# Reshaping a minibinder for acyl carrier protein

On the surface of bacterial acyl carrier protein lies a mostly helical patch where methionine, valine, leucine, alanine and isoleucine side chains sit beside polar and charged ones. A 74-residue minibinder covers it with its second and third helices.

Target sequence: MEEIYERLETIFRDVFDDDSLLVTSELTARDVEGWDSMMNVQLMLSVERAFNVHFSASQIASLGKVGDLAALIKRMT

Starting binder: SVRDQVKAVREEVDREEALGADASDADFFIMVAEDGLAKLENDPDLSEAERERIRSTIYNILDKAKRDLEELHQ

The two are predicted to dock like this:
Amino acid sequence: MEEIYERLETIFRDVFDDDSLLVTSELTARDVEGWDSMMNVQLMLSVERAFNVHFSASQIASLGKVGDLAALIKRMT
Amino acid sequence: SVRDQVKAVREEVDREEALGADASDADFFIMVAEDGLAKLENDPDLSEAERERIRSTIYNILDKAKRDLEELHQ
């Protein structure tokens, strides 16, 4: 799990162009400026590429916090 | 153009649904791409860097939608 969060932090920082962004299990779109639906899809596509996984639309739409994303990645890898 | 590409993918989604396929995943992604296109076309305050980023994001989303459409025929 720690390795997943470290990799997610690198991805988040790149996608949101914010090298100071901290990724925790409780992080949500409300905590990050610019994390709208289009950026959420871009983020999820970047995660797909990094972890070699594929998310459905329902999976992308249903994630509420980064902890949910990390758990999903763990299940799929 | 990005507009033409969004339109082409929307037409493909609509065609598959008219034929009875379940293209709901691709429809989700094309709706997100259409929202991005609307912002690109209607927001006069976007910088050129922001416009380029939005266009790139739209193309990535279109690629996802097209992959979902291809899987309907697997």
């Amino acid at each position: 799990m720690e390795e997943i969060y470290e990799r997610l932090e690198t991805i988040f920082r790149d996608v949101f162009d914010d090298d100071s962004l901290l990724v925790t299990s409780e992080l949500t779109a409300r905590d990050v400026e610019g994390w709208d639906s289009m950026m959420n899809v871009q983020l999820m596509l970047s995660v797909e590429r990094a972890f070699n996984v594929h998310f459905s639309a329902s999976q992308i739409a249903s994630l509420g916090k980064v902890g949910d994303l990390a758990a999903l990645i763990k299940r799929m890898t | 153009s990005v507009r033409d590409q969004v339109k082409a993918v929307r037409e493909e989604v609509d065609r598959e649904e008219a034929l009875g396929a379940d293209a709901s995943d691709a429809d989700f992604f094309i709706m997100v791409a259409e929202d991005g296109l609307a912002k690109l076309e209607n927001d006069p305050d976007l910088s050129e860097a922001e416009r380029e980023r939005i266009r790139s994001t739209i193309y990535n989303i279109l690629d996802k939608a097209k992959r979902d459409l291809e899987e309907l025929h697997q």

All structures and binding outcomes here are computed predictions, not measurements. Each design applies one or more swaps to the parent, the best binder so far, and is compared with it.

## D25E/T57N/I61V

Problem: Binder Asp25, in helix 2, rests against target Ala57. In helix 3, Thr57 touches target Met38 and Gln42, and Ile61 meets target Val41. What do three conservative swaps do?

Solution: Predicted affinity falls. The new residues keep those partners, but binder Phe29 leaves target Ala57, and binder Lys64 loses its bonds to target Glu48 and Phe55. Small changes may unsettle their neighbours, though no single swap can be blamed.

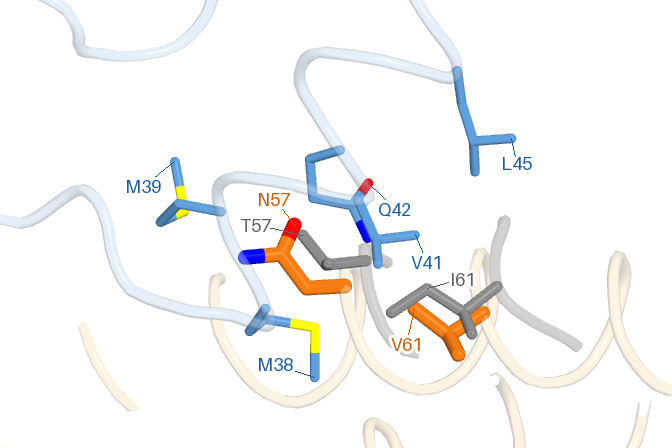
T57N and I61V near target Met38, Val41 and Gln42, with old side chains gray, new ones orange and target residues blue. Dashes in these pictures mark polar contacts in a single prediction; the description keeps to bonds found in a majority of the models.

## D25F

Problem: Binder Asp25 touches only target Ala57, a nonpolar residue. How does phenylalanine fare there?

Solution: The design is predicted to bind much more weakly. The ring reaches target Ser58 as well as Ala57, so the contacts alone do not explain the drop.

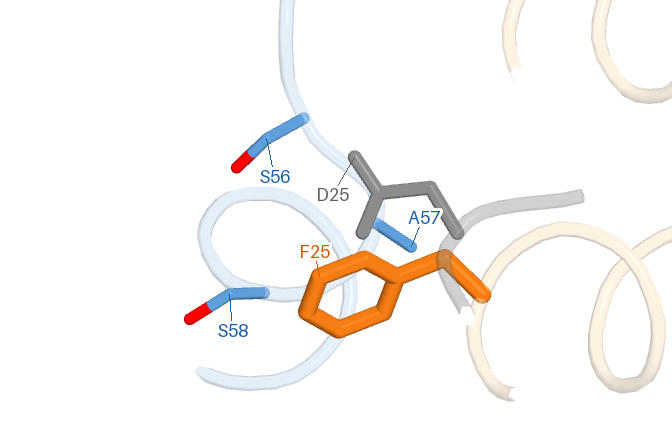
D25F beside target Ser56, Ala57 and Ser58.

## F29I/N60E/K64E

Problem: Binder Phe29 covers target Val41, Ala57 and Ile60, and binder Asn60 hydrogen-bonds to target Gln42. Binder Lys64 lies along target Leu45, pairs with Glu48 and bonds to the Phe55 backbone. What if all three change?

Solution: Predicted affinity falls sharply. Ile29 retains only target Val41. Glu60 finds a salt bridge with target Arg49, but Glu64 puts a negative charge beside target Glu48. Repulsion and thinner packing probably both contribute.

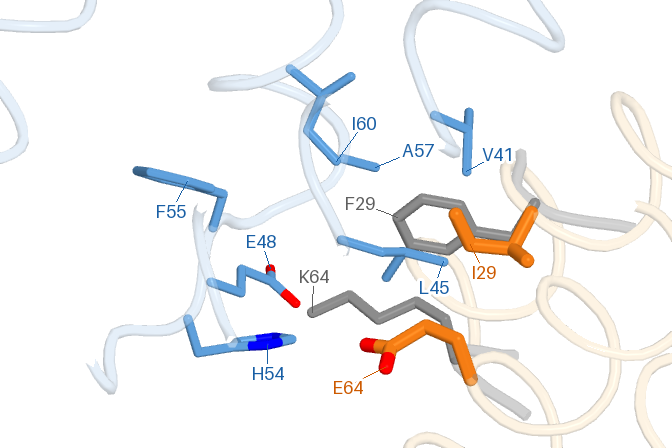
K64E and F29I facing target Val41, Leu45, Glu48 and Ala57.

## D25L

Problem: Does leucine, similar in shape to aspartate but nonpolar, suit binder Asp25's place against target Ala57?

Solution: This is expected to be a far weaker binder. Leu25 still touches target Ala57, while binder Lys64 loses its salt bridge to target Glu48. Shape alone seems insufficient here.

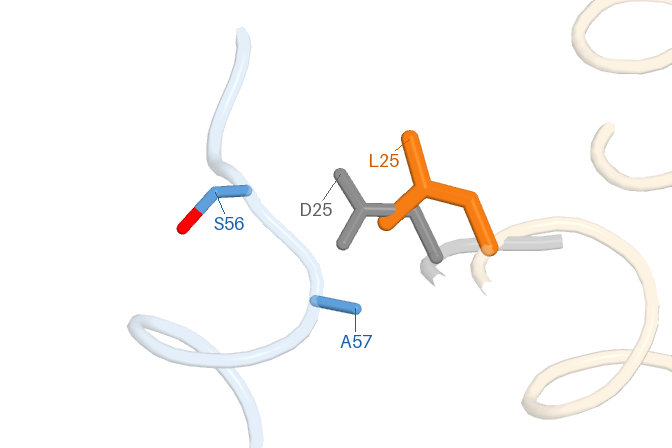
D25L next to target Ser56 and Ala57.

## D25Y

Problem: Tyrosine offers a ring with a polar tip. What happens when it replaces binder Asp25 beside target Ala57?

Solution: The swap is expected to reduce affinity greatly. Tyr25 touches the same alanine and gains no partner. Aspartate may matter to the binder itself, since negative charge often stabilizes the beginning of a helix.

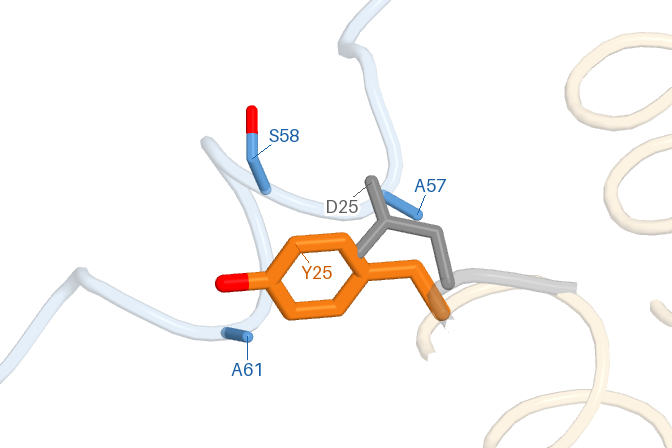
D25Y near target Ala57, Ser58 and Ala61, with the old binder overlaid on the new pose.

## I54F/N60V

Problem: In helix 3, binder Ile54 leans on target Met38, and Asn60 bonds to target Gln42. How do a ring and a small hydrophobic side chain compare?

Solution: They are predicted to bind more weakly. Phe54 stays on target Met38, Val60 meets target Leu45, and binder Lys39 gains a salt bridge with target Asp36. Losing the asparagine's hydrogen bond may outweigh these gains.

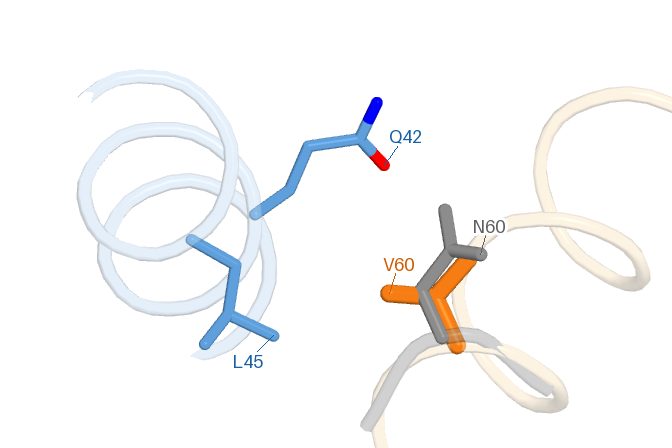
N60V with target Gln42 and Leu45.

## V32G/I61L

Problem: Binder Val32, in helix 2, sits against target Met38 and Val41, and binder Ile61 also meets that valine. What follows from glycine and leucine here?

Solution: Predicted affinity falls steeply. The binder cannot be placed reliably, so its new contacts are unknown. Glycine removes a side chain and tends to loosen helices, making it a plausible cause, though the leucine may contribute.

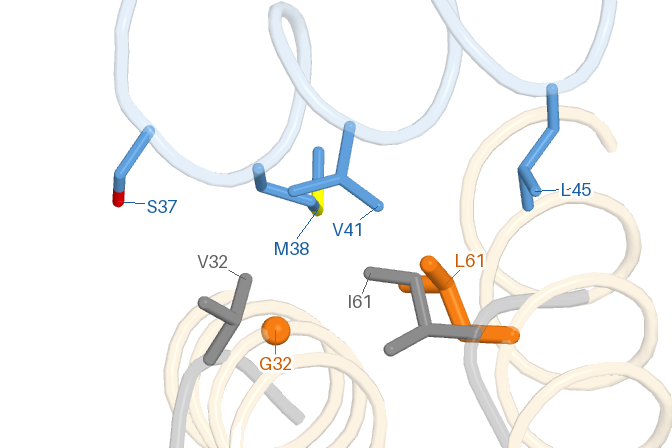
I61L and V32G with target Ser37, Met38, Val41 and Leu45.

## D25Y/N60E

Problem: Binder Asp25 contacts target Ala57, and binder Asn60 bonds to target Gln42. How do tyrosine and glutamate work together?

Solution: A much weaker binder is expected. Tyr25 touches target His54, Ser56 and Ala57 and bonds to the Phe55 backbone, while Glu60 reaches target Leu45 and Arg49. However, binder Lys64 loses its own bond to that backbone, and Phe29 leaves target Ala57. The new contacts may displace more useful ones.

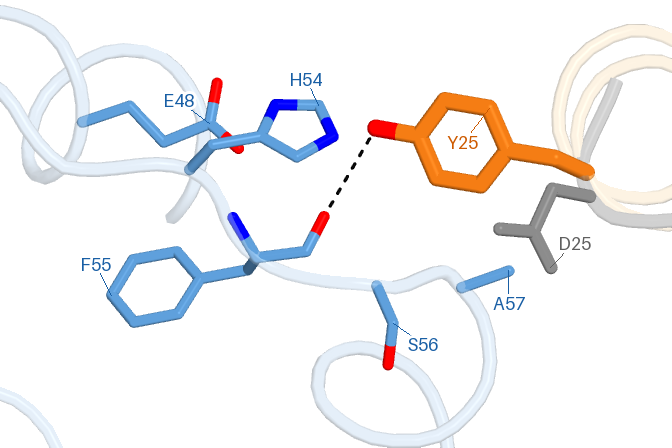
D25Y alongside target His54, Phe55, Ser56 and Ala57.

## D25P

Problem: Proline often fits near the start of a helix. Can it stand in for binder Asp25 against target Ala57?

Solution: The swap is expected to reduce affinity, though less severely than phenylalanine, leucine or tyrosine. Pro25 only grazes the alanine. Compactness perhaps limits the cost of losing aspartate.

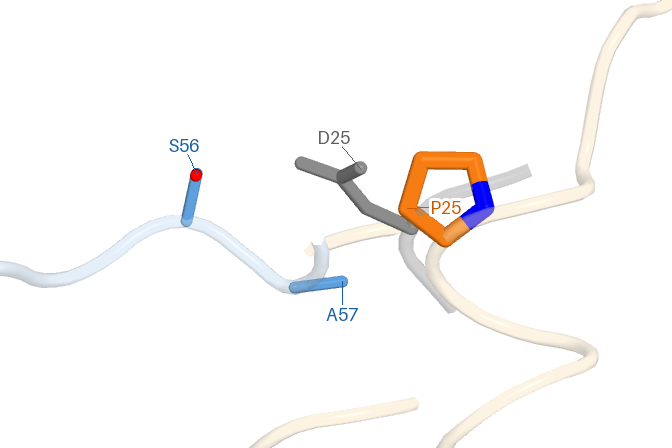
D25P close to target Ser56 and Ala57.

## F28L/F29I

Problem: Binder Phe28 and Phe29, in helix 2, both cover target Val41, Ala57 and Ile60. Do smaller hydrophobic residues suit that patch?

Solution: Predicted affinity falls. Leu28 and Ile29 touch only target Ala57, apparently lacking the reach to span the patch.

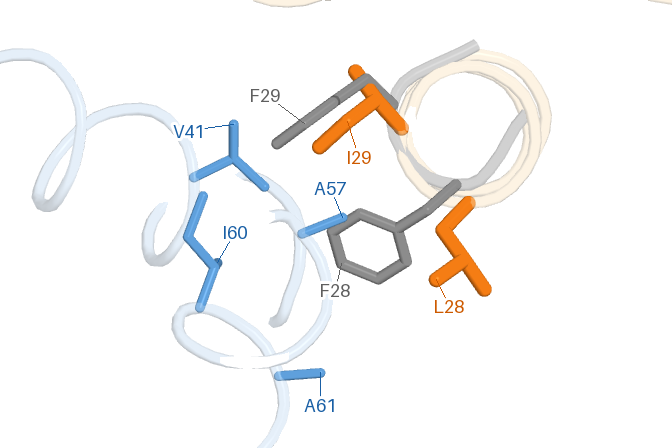
F29I and F28L opposite target Val41, Ala57, Ile60 and Ala61.

## D25M/K64V

Problem: Binder Asp25 meets target Ala57, while Lys64 engages target Leu45, Glu48 and Phe55. What if both become nonpolar?

Solution: The design is predicted to bind far more weakly. The binder shifts, placing Met25 on target Ser58 and Ala61, and Val64 on target Ala57 and Ile60. Binder Phe28 and Val32 both lose target Val41. The lysine's polar bonds may help hold the helices in register.

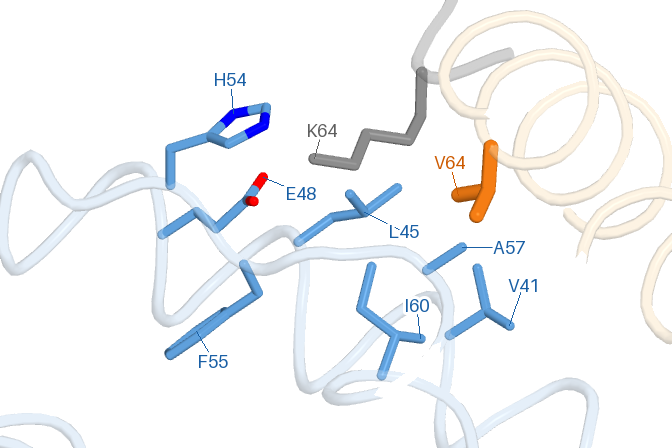
K64V among target Leu45, Glu48, Phe55, Ala57 and Ile60.

## E11R/R53K

Problem: Neither binder Glu11, in helix 1, nor Arg53, in helix 3, has a lasting target contact. Does changing them matter?

Solution: Predicted affinity rises, and this design replaces the starting binder as the parent. Lys53 forms a salt bridge with target Asp17 and a hydrogen bond to the backbone of target Val15, while Arg11 finds no steady partner. The lysine, suited to this acidic edge, is the likelier contributor, but neither swap is tested alone.

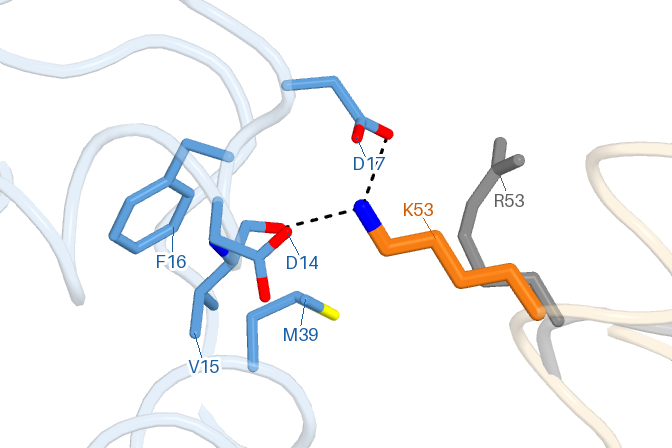
R53K near target Asp14, Val15 and Asp17.

## Q5E/N42H/I54H

Problem: Binder Gln5, in helix 1, and Asn42, in helix 2, make no consistent target contact, while Ile54 touches target Met38. What do a glutamate and two histidines bring?

Solution: Predicted affinity is about unchanged, and the parent stays. His54 still meets target Met38, and binder Lys39 pairs with target Asp36. Position 54 appears to allow some variety.

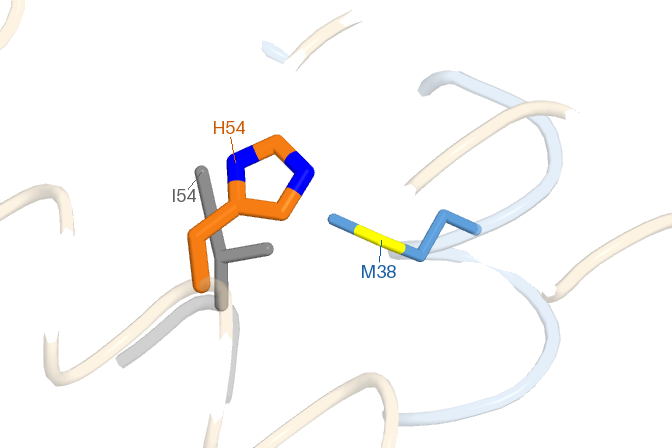
I54H beside target Met38.

## F28Y/T57V/R67F

Problem: In the parent, Phe28 touches target Val41, Ala57, Ile60 and Ala61. Binder Thr57 meets target Met38 and Gln42, and Arg67, late in helix 3, pairs with target Glu48. How does this combination fare?

Solution: It is predicted to bind more tightly, and all three swaps carry forward. Tyr28 keeps just the two alanines, Val57 retains threonine's partners, and Phe67 trades the salt bridge for contact with target His54. Valine may suit the greasy methionine better, and phenylalanine may pack well on histidine, but their shares cannot be separated.

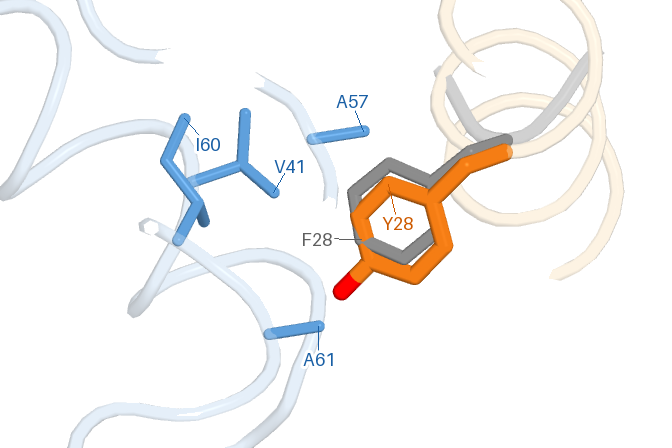
F28Y with target Val41, Ala57, Ile60 and Ala61.

## V32A/V57L

Problem: Binder Val32 touches target Met38 and Val41, and binder Val57 touches target Met38 and Gln42. What if one shrinks while the other grows?

Solution: The pair is expected to reduce affinity substantially. Ala32 keeps target Val41 but loses Met38, while Leu57 holds the same partners and binder Asp35 gains a hydrogen bond to target Ser37. As with glycine, position 32 may now be too small, though leucine could also fit poorly.

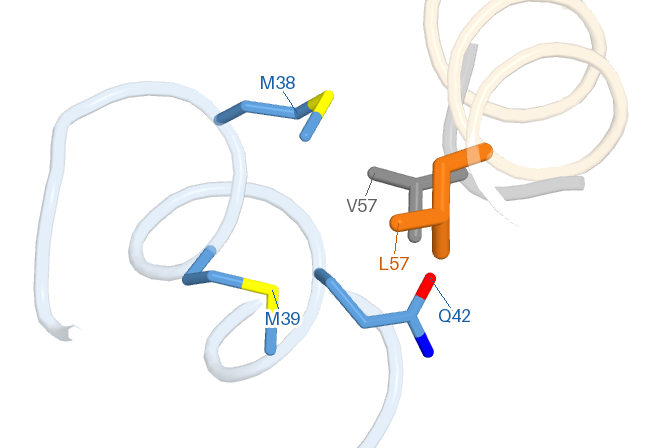
V57L facing target Met38, Met39 and Gln42.

## D25L/F29I/N60D

Problem: Binder Asp25 meets target Ala57, Phe29 spans target Val41, Ala57 and Ile60, and binder Asn60 bonds to target Gln42. How does the current parent respond to replacing them?

Solution: Predicted affinity falls a long way. Leu25 stays on the alanine, Ile29 keeps only target Val41, and Asp60 merely brushes target Gln42 and Leu45. Binder Lys64 also loses its bond to target Phe55. Lost packing and hydrogen bonds probably add to the cost seen for D25L alone.

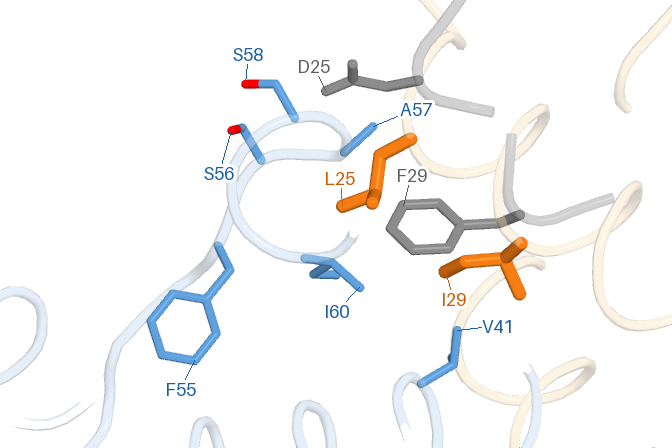
F29I and D25L near target Val41, Ala57 and Ile60.

## A65V

Problem: Binder Ala65 follows Lys64 in helix 3 and has no persistent target contact. What does a larger side chain do here?

Solution: The swap is expected to enhance affinity and is kept. Val65 has no steady target partner either, while binder Asp25 gains target Ser56 and Tyr28 loses target Ala61. These contacts offer no clear explanation, though valine might adjust packing within the binder.

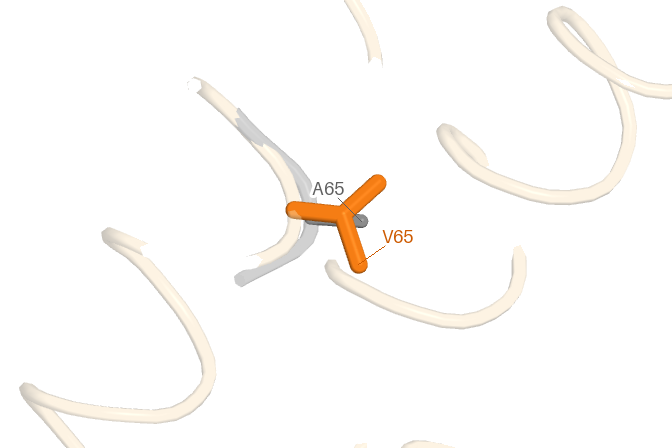
A65V, with no target residue near enough to draw.

## E11R/F28Y/R53K/T57V/A65V/R67F together

The best design overall carries these six swaps. It is predicted to bind far more tightly than the starting binder, with a confidently modelled interface.

Final binder: SVRDQVKAVRREVDREEALGADASDADYFIMVAEDGLAKLENDPDLSEAEREKIRSVIYNILDKVKFDLEELHQ

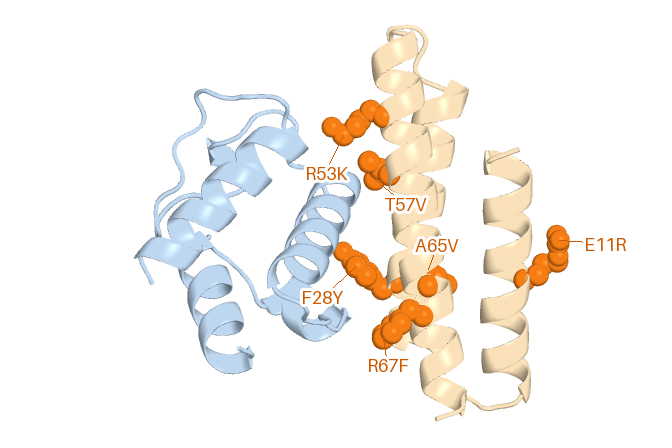
The final complex, with the target pale blue, the binder pale orange and side chains that differ from the start as orange spheres.

## What this target wants

The predictions favor a hydrophobic centre: a binder ring at Phe29 spanning target Val41, Ala57 and Ile60, with binder Val32, Ile54, Val57 and Ile61 gathered around target Met38 and Val41.

Around it, they favor matched polar groups. Binder Lys53 reaches target Val15 and Asp17, binder Asn60 bonds to target Gln42, and binder Lys64 engages target Glu48 and Phe55. Rings at binder positions 28 and 67 also fit, although they arrive together, and valine at 65 helps without a direct contact.

The clearest thing to avoid is replacing binder Asp25, since every design that does so lowers predicted affinity. Combined swaps also argue against shrinking binder Phe29 or Val32, giving up the polar bonds of Asn60 or Lys64, and placing an acid beside target Glu48.